# Minibinder mutations against a Hypocreales nucleoside 2-deoxyribosyltransferase

The target is a nucleoside 2-deoxyribosyltransferase from Hypocreales.

Target sequence: MSASIVLAPERPAPDSGSRKAIFLAGTTSPTGEPDWRLTLTDALSNFPITIYNPKRNDWDAIWKEDFSDDRWAEQVQWELEMQDKADIVVVFLHGVSPAPISLLELGLCVKSGRAIVCALEGYTKRGNVEAVCRRYGAKLVSLEKDLIDAVIERLSQL

Starting binder sequence: GYDIEDLFLRYFAKFYQYMKSQGKDVEDLASEEAMQEFFEFLVENGLSEEFIEELAELYALQFFQ

Predicted complex (target, then binder):
């Protein structure tokens, strides 16, 4: 069966827990290029995996970003739960934004050996990301095409 | 302890990389030729006949149903 996509805030089917899953953390800001999540998802479409995509079309920047807003709270709880369930956490960092939540998510998963990081040359904190990846043995690449290859390599070793 | 679906994912990913390294088309894996290449790839990787048959069946289910 081809890749299945679970888009926030939907949850995977209860009996799907045996399939390997990939969480797509990283830059959500527009870059002027195709959406990296869609590019990676298309490249993996023939693999029998589940992809957790947090970037929903109905996200609204007007939402209050704390637990007083149920819409925000639902999204953040979904993100944390799916990251905990994923076998691979992809972290993509583009220089268009500092992406502080993506860096937090890297910190939550890097020690478990599940992170695969793509930090493009223009990303301001690339050096700190590199230091973290070196310390904990996480794969770090600099190009989107290399990220695709790194994910497939990880799938070949699961 | 093994899960045949995990084994399929692992060897399908290895096969994908192999095909790409040979300059072969990884966009059209739903052909009898691609399925035959997958079978031969599994044999070259030294898997038991039982596993090869199970993985080949999963390949067929994915691309021909």
């Amino acid at each position: 069966m081809s890749a299945s996509i679970v888009l926030a805030p939907e949850r995977p089917a209860p009996d799907s827990g045996s399939r390997k899953a990939i969480f797509l953390a990283g830059t959500t800001s527009p870059t002027g290029e195709p959406d990296w999540r869609l590019t990676l998802t298309d490249a993996l479409s023939n693999f029998p995996i589940t992809i957790y995509n947090p970037k929903r079309n109905d996200w609204d920047a007007i939402w209050k970003e704390d637990f007083s807003d149920d819409r925000w709270a639902e999204q953040v709880q979904w993100e944390l739960e799916m990251q905990d369930k994923a076998d691979i956490v992809v972290v993509f960092l583009h220089g268009v934004s500092p992406a502080p939540i993506s860096l937090l998510e890297l910190g939550l998963c890097v020690k478990s050996g599940r992170a695969i990081v793509c930090a493009l040359e223009g990303y301001t904190k690339r050096g700190n990301v590199e230091a973290v990846c070196r310390r904990y043995g996480a794969k770090l690449v600099s190009l989107e095409k290399d990220l695709i290859d790194a994910v497939i390599e990880r799938l070949s070793q699961l | 302890g093994y899960d045949i679906e995990d084994l399929f994912l692992r060897y399908f990913a290895k096969f994908y990389q192999y095909m790409k390294s040979q300059g072969k088309d990884v966009e059209d894996l739903a052909s009898e030729e691609a399925m035959q290449e997958f079978f031969e790839f599994l044999v070259e990787n030294g898997l038991s006949e039982e596993f090869i048959e199970e993985l080949a069946e999963l390949y067929a289910l994915q691309f021909f149903q």

Nothing here was measured in a lab; the structures and the effect of every change are computed predictions.

## 1. D6→Q + K14→R + Q62→D

We began with the starting binder as the baseline. In its first helix, D6 formed a salt bridge with target K20, and K14 hydrogen-bonded to the backbone of target S156. In its third helix, Q62 bonded to the backbones of target M1 and N46.

Predicted affinity fell, so the baseline stayed. Neutral Q6 traded the salt bridge for a backbone bond to target L158, R14 only grazed S156, and the shorter D62 kept just the M1 bond. Those losses may have outweighed a new salt bridge between binder E5 and target R19.

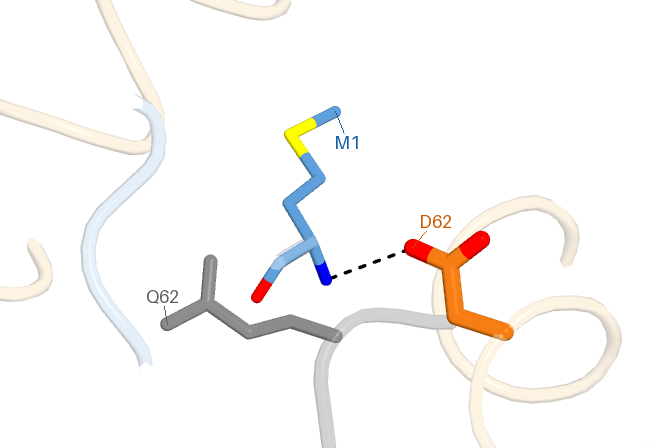
Q62→D beside target M1, with the old binder laid onto the new pose; in close-ups the old side chain is gray, the new one orange and target residues blue. Only one of the repeated predictions is pictured each time, with dashes for its possible hydrogen bonds; the text counts only contacts that most of the models share.

## 2. R10→A + F12→Y

Both positions lay in the first helix. R10 rested on target S156 and hydrogen-bonded to the backbone of target L158, while F12 lay against the target loop at N46 and F47.

The pair was predicted to be severely damaging and was dropped. No reliable pose emerged. Alanine cannot replace arginine's long reach, and tyrosine adds a hydroxyl that needs room and a partner, so either could have been responsible.

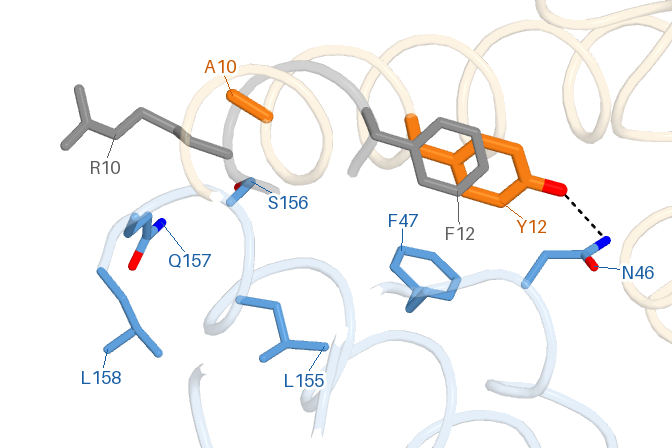
R10→A + F12→Y, with target N46, F47, S156 and L158.

## 3. F8→L + K14→D + L29→I

In the first helix, F8 leaned on target P48 and K14 bonded to target S156. L29, in a binder loop, just brushed target N46.

Predicted affinity fell sharply, and the baseline held. With no dependable placement to inspect, we could only speculate: aspartate cannot donate lysine's hydrogen bond, and leucine offers proline no aromatic face.

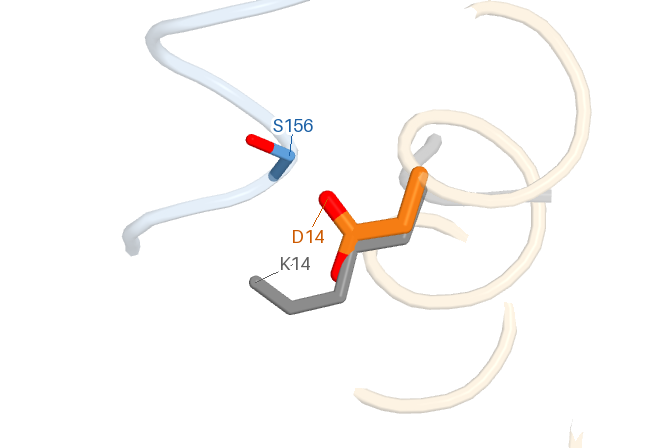
K14→D near target S156, with the variant laid onto the earlier design's pose.

## 4. F12→L + L58→M

Binder F12 touched target N46 and F47, while L58, in the third helix, had no lasting contact with the target.

This design was predicted to be damaging and was set aside. L12 kept both neighbors and M58 reached target M1, but binder D6 lost its salt bridge and binder K14 let go of target S156. A small shift of the first helix may have cost more than the new contacts supplied.

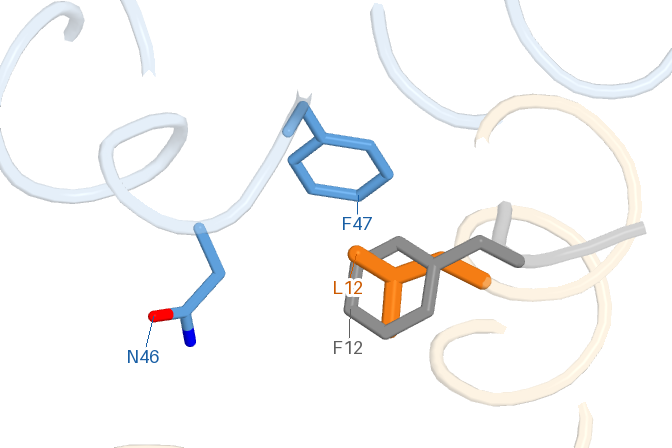
F12→L against target N46 and F47.

## 5. F8→Y + F12→L + Q62→T

Binder F8 and F12 faced the target loop, the former at P48 and the latter at N46 and F47. Binder Q62 bonded to the backbones of target M1 and N46.

Predicted affinity rose, and this became the baseline. Y8 touched M1 as well as P48, L12 stayed on F47, and the compact T62 nestled against M1 and N46. Binder L58 also met M1, so closer packing around that residue may have helped. Since F12→L had now appeared in both a loss and a gain, its own contribution remained unclear.

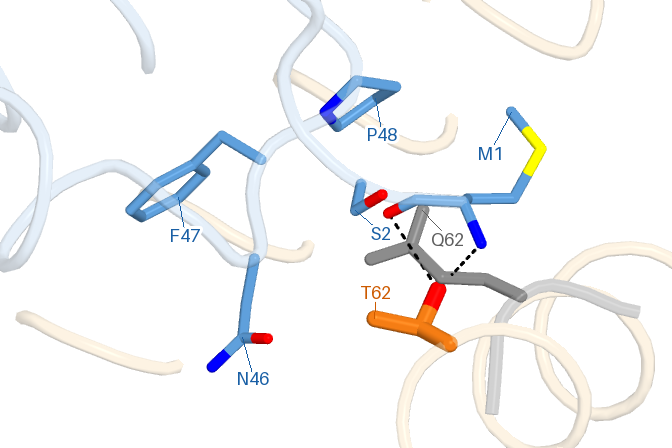
Q62→T, with target M1, N46, F47 and P48.

## 6. L9→E + R10→V

L9, in the first helix, sat among target K20, F47, P48, I49 and L155, a largely hydrophobic patch. Next to it, binder R10 bonded to target L158.

The result was a steep fall in predicted affinity, with no trustworthy pose, and neither mutation was kept. Burying a carboxylate in that patch was probably costly. Valine also lacks arginine's hydrogen-bonding group and is less comfortable in a helix.

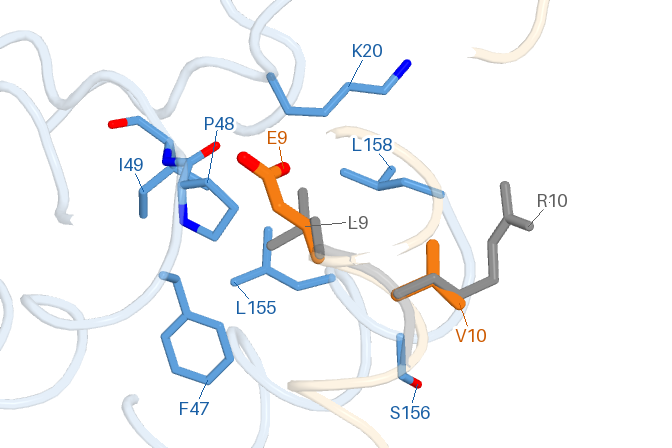
L9→E + R10→V near target K20, F47, P48, I49, L155 and L158, with the variant laid onto the earlier design's pose.

## 7. A13→V + L58→W

A13, in the first helix, lay against L155 and S156 of the target helix. Binder L58 touched target M1.

Together, the mutations were predicted to be highly damaging, and the baseline remained. The binder could not be placed with confidence. Both side chains grew, so crowding was plausible, whether from branched valine between the helices or bulky tryptophan beside M1.

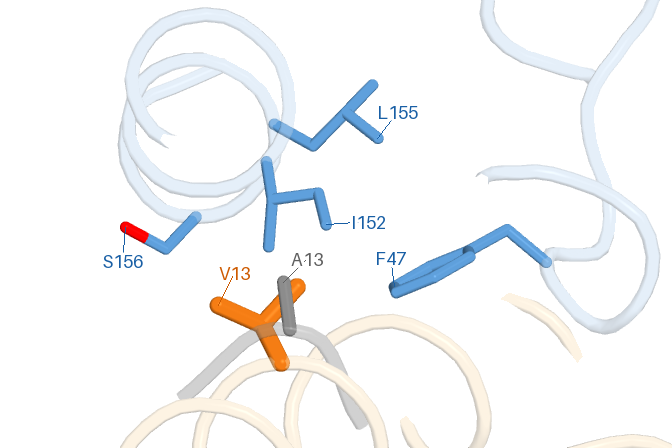
A13→V, with target F47, I152, L155 and S156.

## 8. R10→I + T62→M

Binder R10 packed against target S156 and bonded to target L158. In the third helix, T62 contacted target M1 and N46.

Predicted affinity fell, and we kept the baseline. M62 had the same neighbors as threonine, and I10 touched S156 and L158 but could not form the backbone hydrogen bond. That missing bond was the likeliest explanation, although the mutations were not separated.

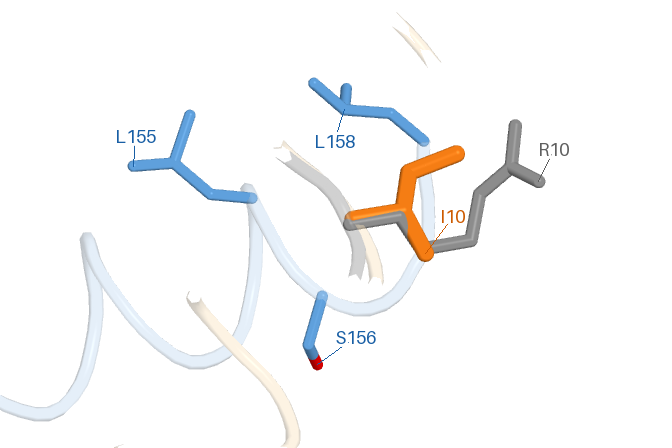
R10→I beside target L155, S156 and L158.

## 9. Y2→E + Q17→F

Y2, in the binder's opening loop, made no steady contact with the target. Q17, in the first helix, touched target E153 and hydrogen-bonded to target S156.

The combination was predicted to be advantageous, giving us a new baseline. E2 stayed clear of the target, while F17 spread across target D149, I152 and E153. Binder Y16 gained a hydrogen bond to D149, though it left target F47 and binder K14 lost its bond to S156. The ring probably helped by covering I152 and the carbon portions of the acidic side chains, but an indirect effect of E2 was also possible.

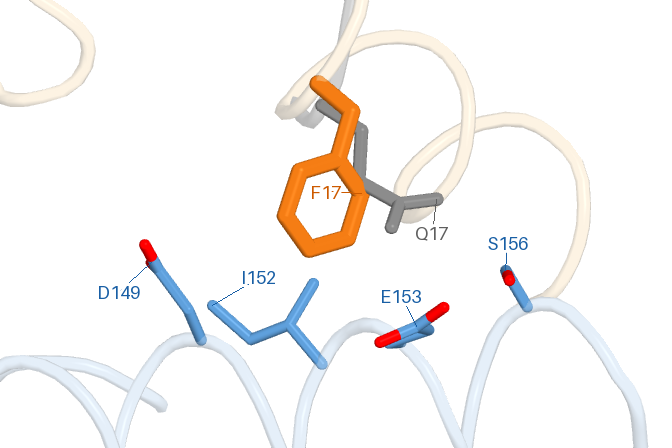
Q17→F, with target D149, I152, E153 and S156.

## 10. K14→R + Y16→A

In the first helix, K14 now only skimmed target S156, whereas Y16 bonded to target D149 and rested on target I152.

Down went predicted affinity, and the pair was discarded. R14 bonded to the S156 backbone and A16 touched target F47, but tyrosine's contacts vanished, and binder F17 slipped off D149 and I152. This suggested that the neighboring rings supported each other on the target helix.

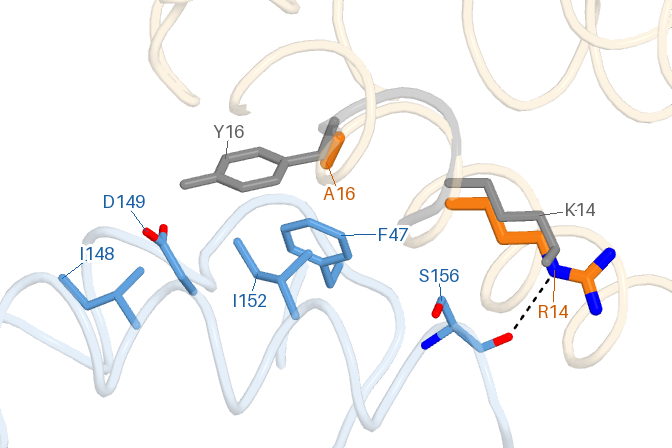
K14→R + Y16→A, with target F47, D149, I152 and S156.

## 11. L9→Y + F17→M + K20→E

All three positions belonged to the first helix. L9 filled the hydrophobic patch, F17 covered target D149, I152 and E153, and the binder's own K20 formed a salt bridge with D149.

Predicted affinity dropped a long way, leaving the baseline in place. Y9 bonded to the backbone of target L158 but lost target F47 and I49, and M17 retained only E153. E20 paired with target K145 but brought a negative charge close to D149, which also lost its bond to binder Y16. Poorer packing and repulsion could both have contributed.

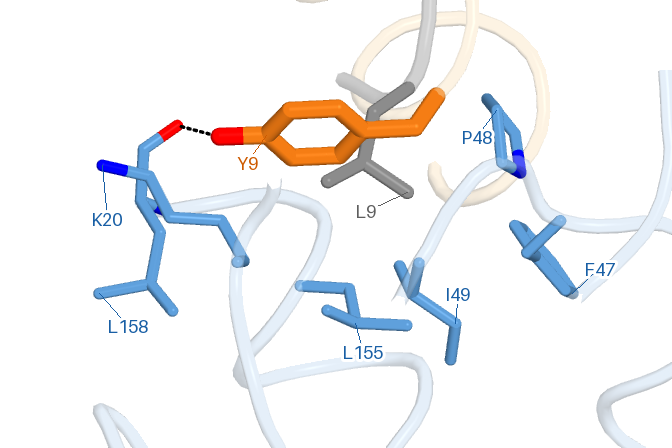
L9→Y, with target K20, F47, P48, I49, L155 and L158.

## 12. R10→E + Y16→F

Binder R10 and Y16 each combined packing with a hydrogen bond: R10 to target L158, and Y16 to target D149.

These mutations were predicted to be damaging and were not carried forward. E10 still touched target S156 and F16 still touched target I152, but both hydrogen bonds were gone. Packing alone seemed insufficient at one or both positions.

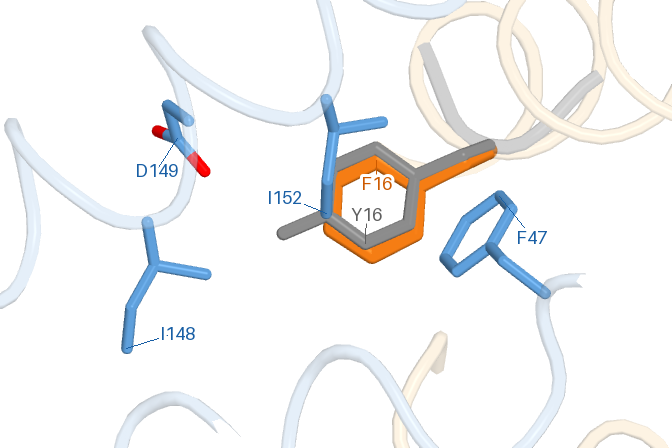
Y16→F, with target F47, I148, D149 and I152.

## 13. E5→D + L9→Y

Early in the first helix, E5 lay against target M1. One turn along, L9 occupied the patch between the target's F47 loop and L155.

A large fall in predicted affinity ruled this design out. The shorter D5 lost M1. Y9 bonded to the backbones of target K20 and P48 but left F47, while binder R10 and A13 lost contacts at the end of the target helix. Both designs with Y9 had fared badly, suggesting that the ring fitted poorly despite its hydrogen bonds.

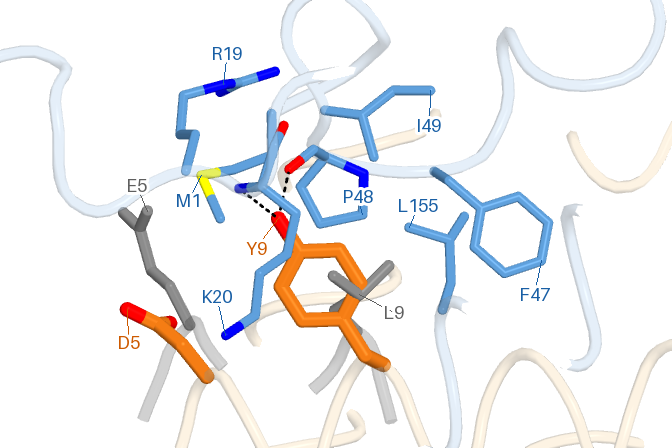
E5→D + L9→Y, with target M1, K20, F47, P48, I49 and L155.

## 14. R10→I + L58→M

Binder R10 held target S156 and L158, and binder L58, in the third helix, rested on target M1.

Predicted affinity fell here, so the baseline stood. M58 preserved the M1 contact, but I10 made only glancing contact with target L155, S156 and L158. As in design 8, the cost may have come from losing arginine's reach and backbone bond.

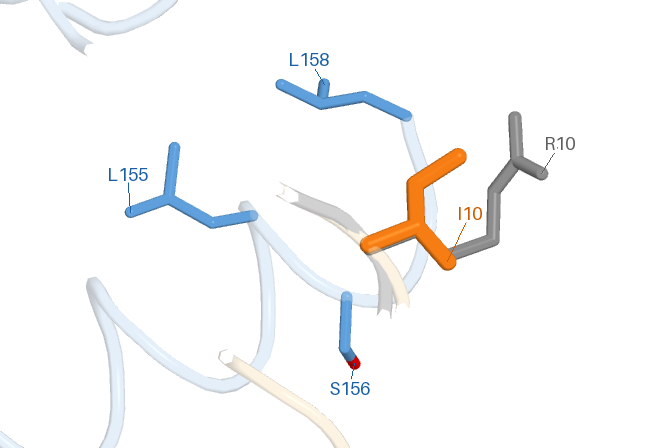
R10→I near target L155, S156 and L158.

## 15. L58→M + L61→F + F63→S

These mutations clustered in the third helix, where L58 touched target M1, L61 barely reached it, and F63 lay on target N46.

The trio was predicted to be damaging and was left behind. Neither M58 nor F61 held a steady target contact, S63 merely brushed M1, and binder T62 lost N46. The third helix appeared to have loosened its hold.

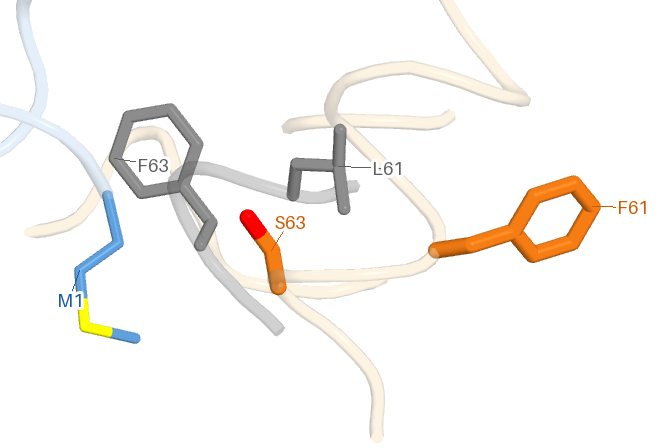
L61→F + F63→S near target M1, with the old binder laid onto the new pose.

## 16. D3→S + L29→F

Both positions were in binder loops. D3 lightly touched target S18, and L29 had no persistent target contact.

Predicted affinity rose, making this the baseline. Neither new side chain engaged the target steadily, so their contacts did not explain the gain. Binder E5 now touched target R19, and binder K14 regained its backbone bond to target S156, hinting at an indirect effect on the first helix.

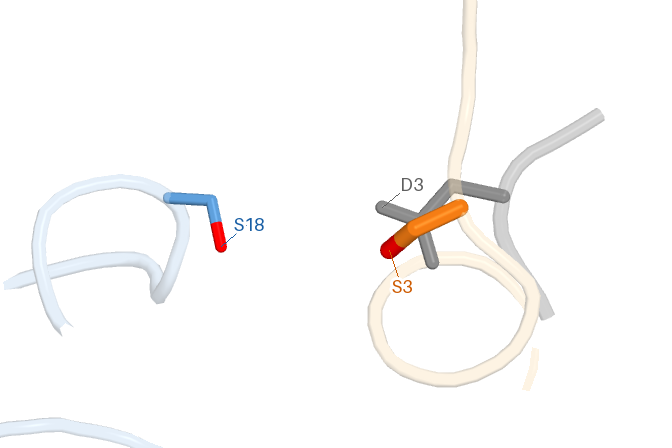
D3→S near target S18.

## 17. K14→F + V26→Q

K14, in the first helix, bonded to the backbone of target S156. V26, in a binder loop, sat against target N46.

The outcome was a fall in predicted affinity, and the baseline was retained. F14 touched S156 but could not donate a hydrogen bond, and Q26 exchanged N46 for a backbone bond to target A43. Binder A13 lost target L155 and binder T62 lost its packing on target M1, so the fit may have loosened more widely.

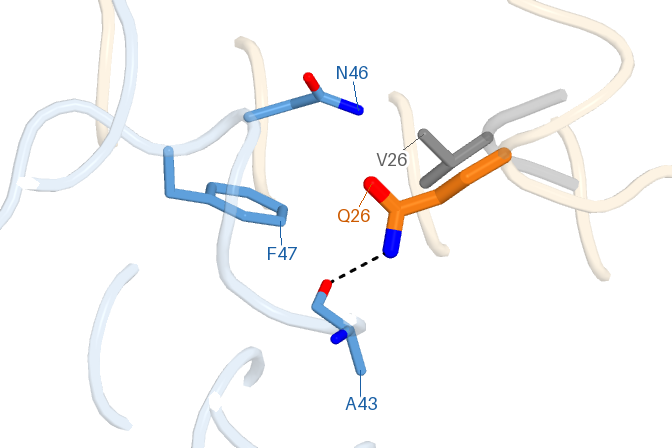
V26→Q, with target A43, N46 and F47.

## The overall best and what the predictions favor

Design 16 was the best overall, with a confidently modelled interface and predicted affinity far above the start. It carried Y2→E + D3→S + F8→Y + F12→L + Q17→F + L29→F + Q62→T.

Final binder sequence: GESIEDLYLRYLAKFYFYMKSQGKDVEDFASEEAMQEFFEFLVENGLSEEFIEELAELYALTFFQ

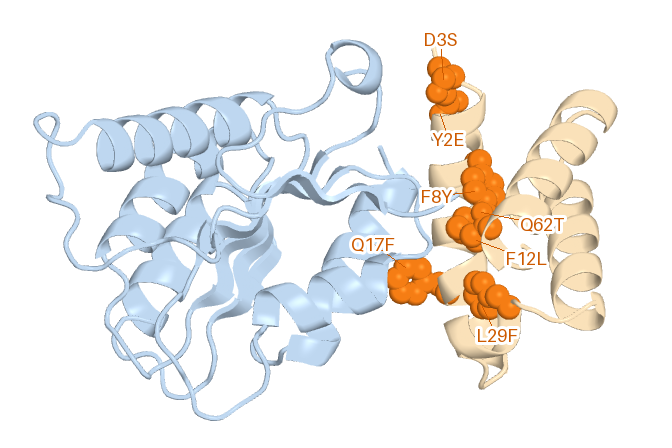
The whole final complex, with the target pale blue, the binder pale orange and side chains that differ from the start as orange spheres.

Because mutations always came in groups, the preferences at single positions were inferences. The predictions favored a binder whose first helix spanned the target's N46–I49 loop and D149–S156 helix. At the center, they favored leucine at binder position 9 in the hydrophobic patch, leucine at 12 on target F47, and a small alanine at 13.

Along the target helix, they favored binder Y16 bonding to D149, an aromatic F17 over I152, and a positive K20 paired with D149. Long hydrogen-bond donors, binder R10 and K14, suited the target backbone at L158 and S156. Around target M1, P48 and N46, the preferred arrangement used binder Y8, L58, a compact T62 and F63, with binder E5 reaching target R19.

The changes to avoid, by these predictions, were a charge or a large ring at binder position 9, replacing R10, removing the hydroxyl or ring of Y16, adding bulk at 13 or 58, and placing an acid beside target D149.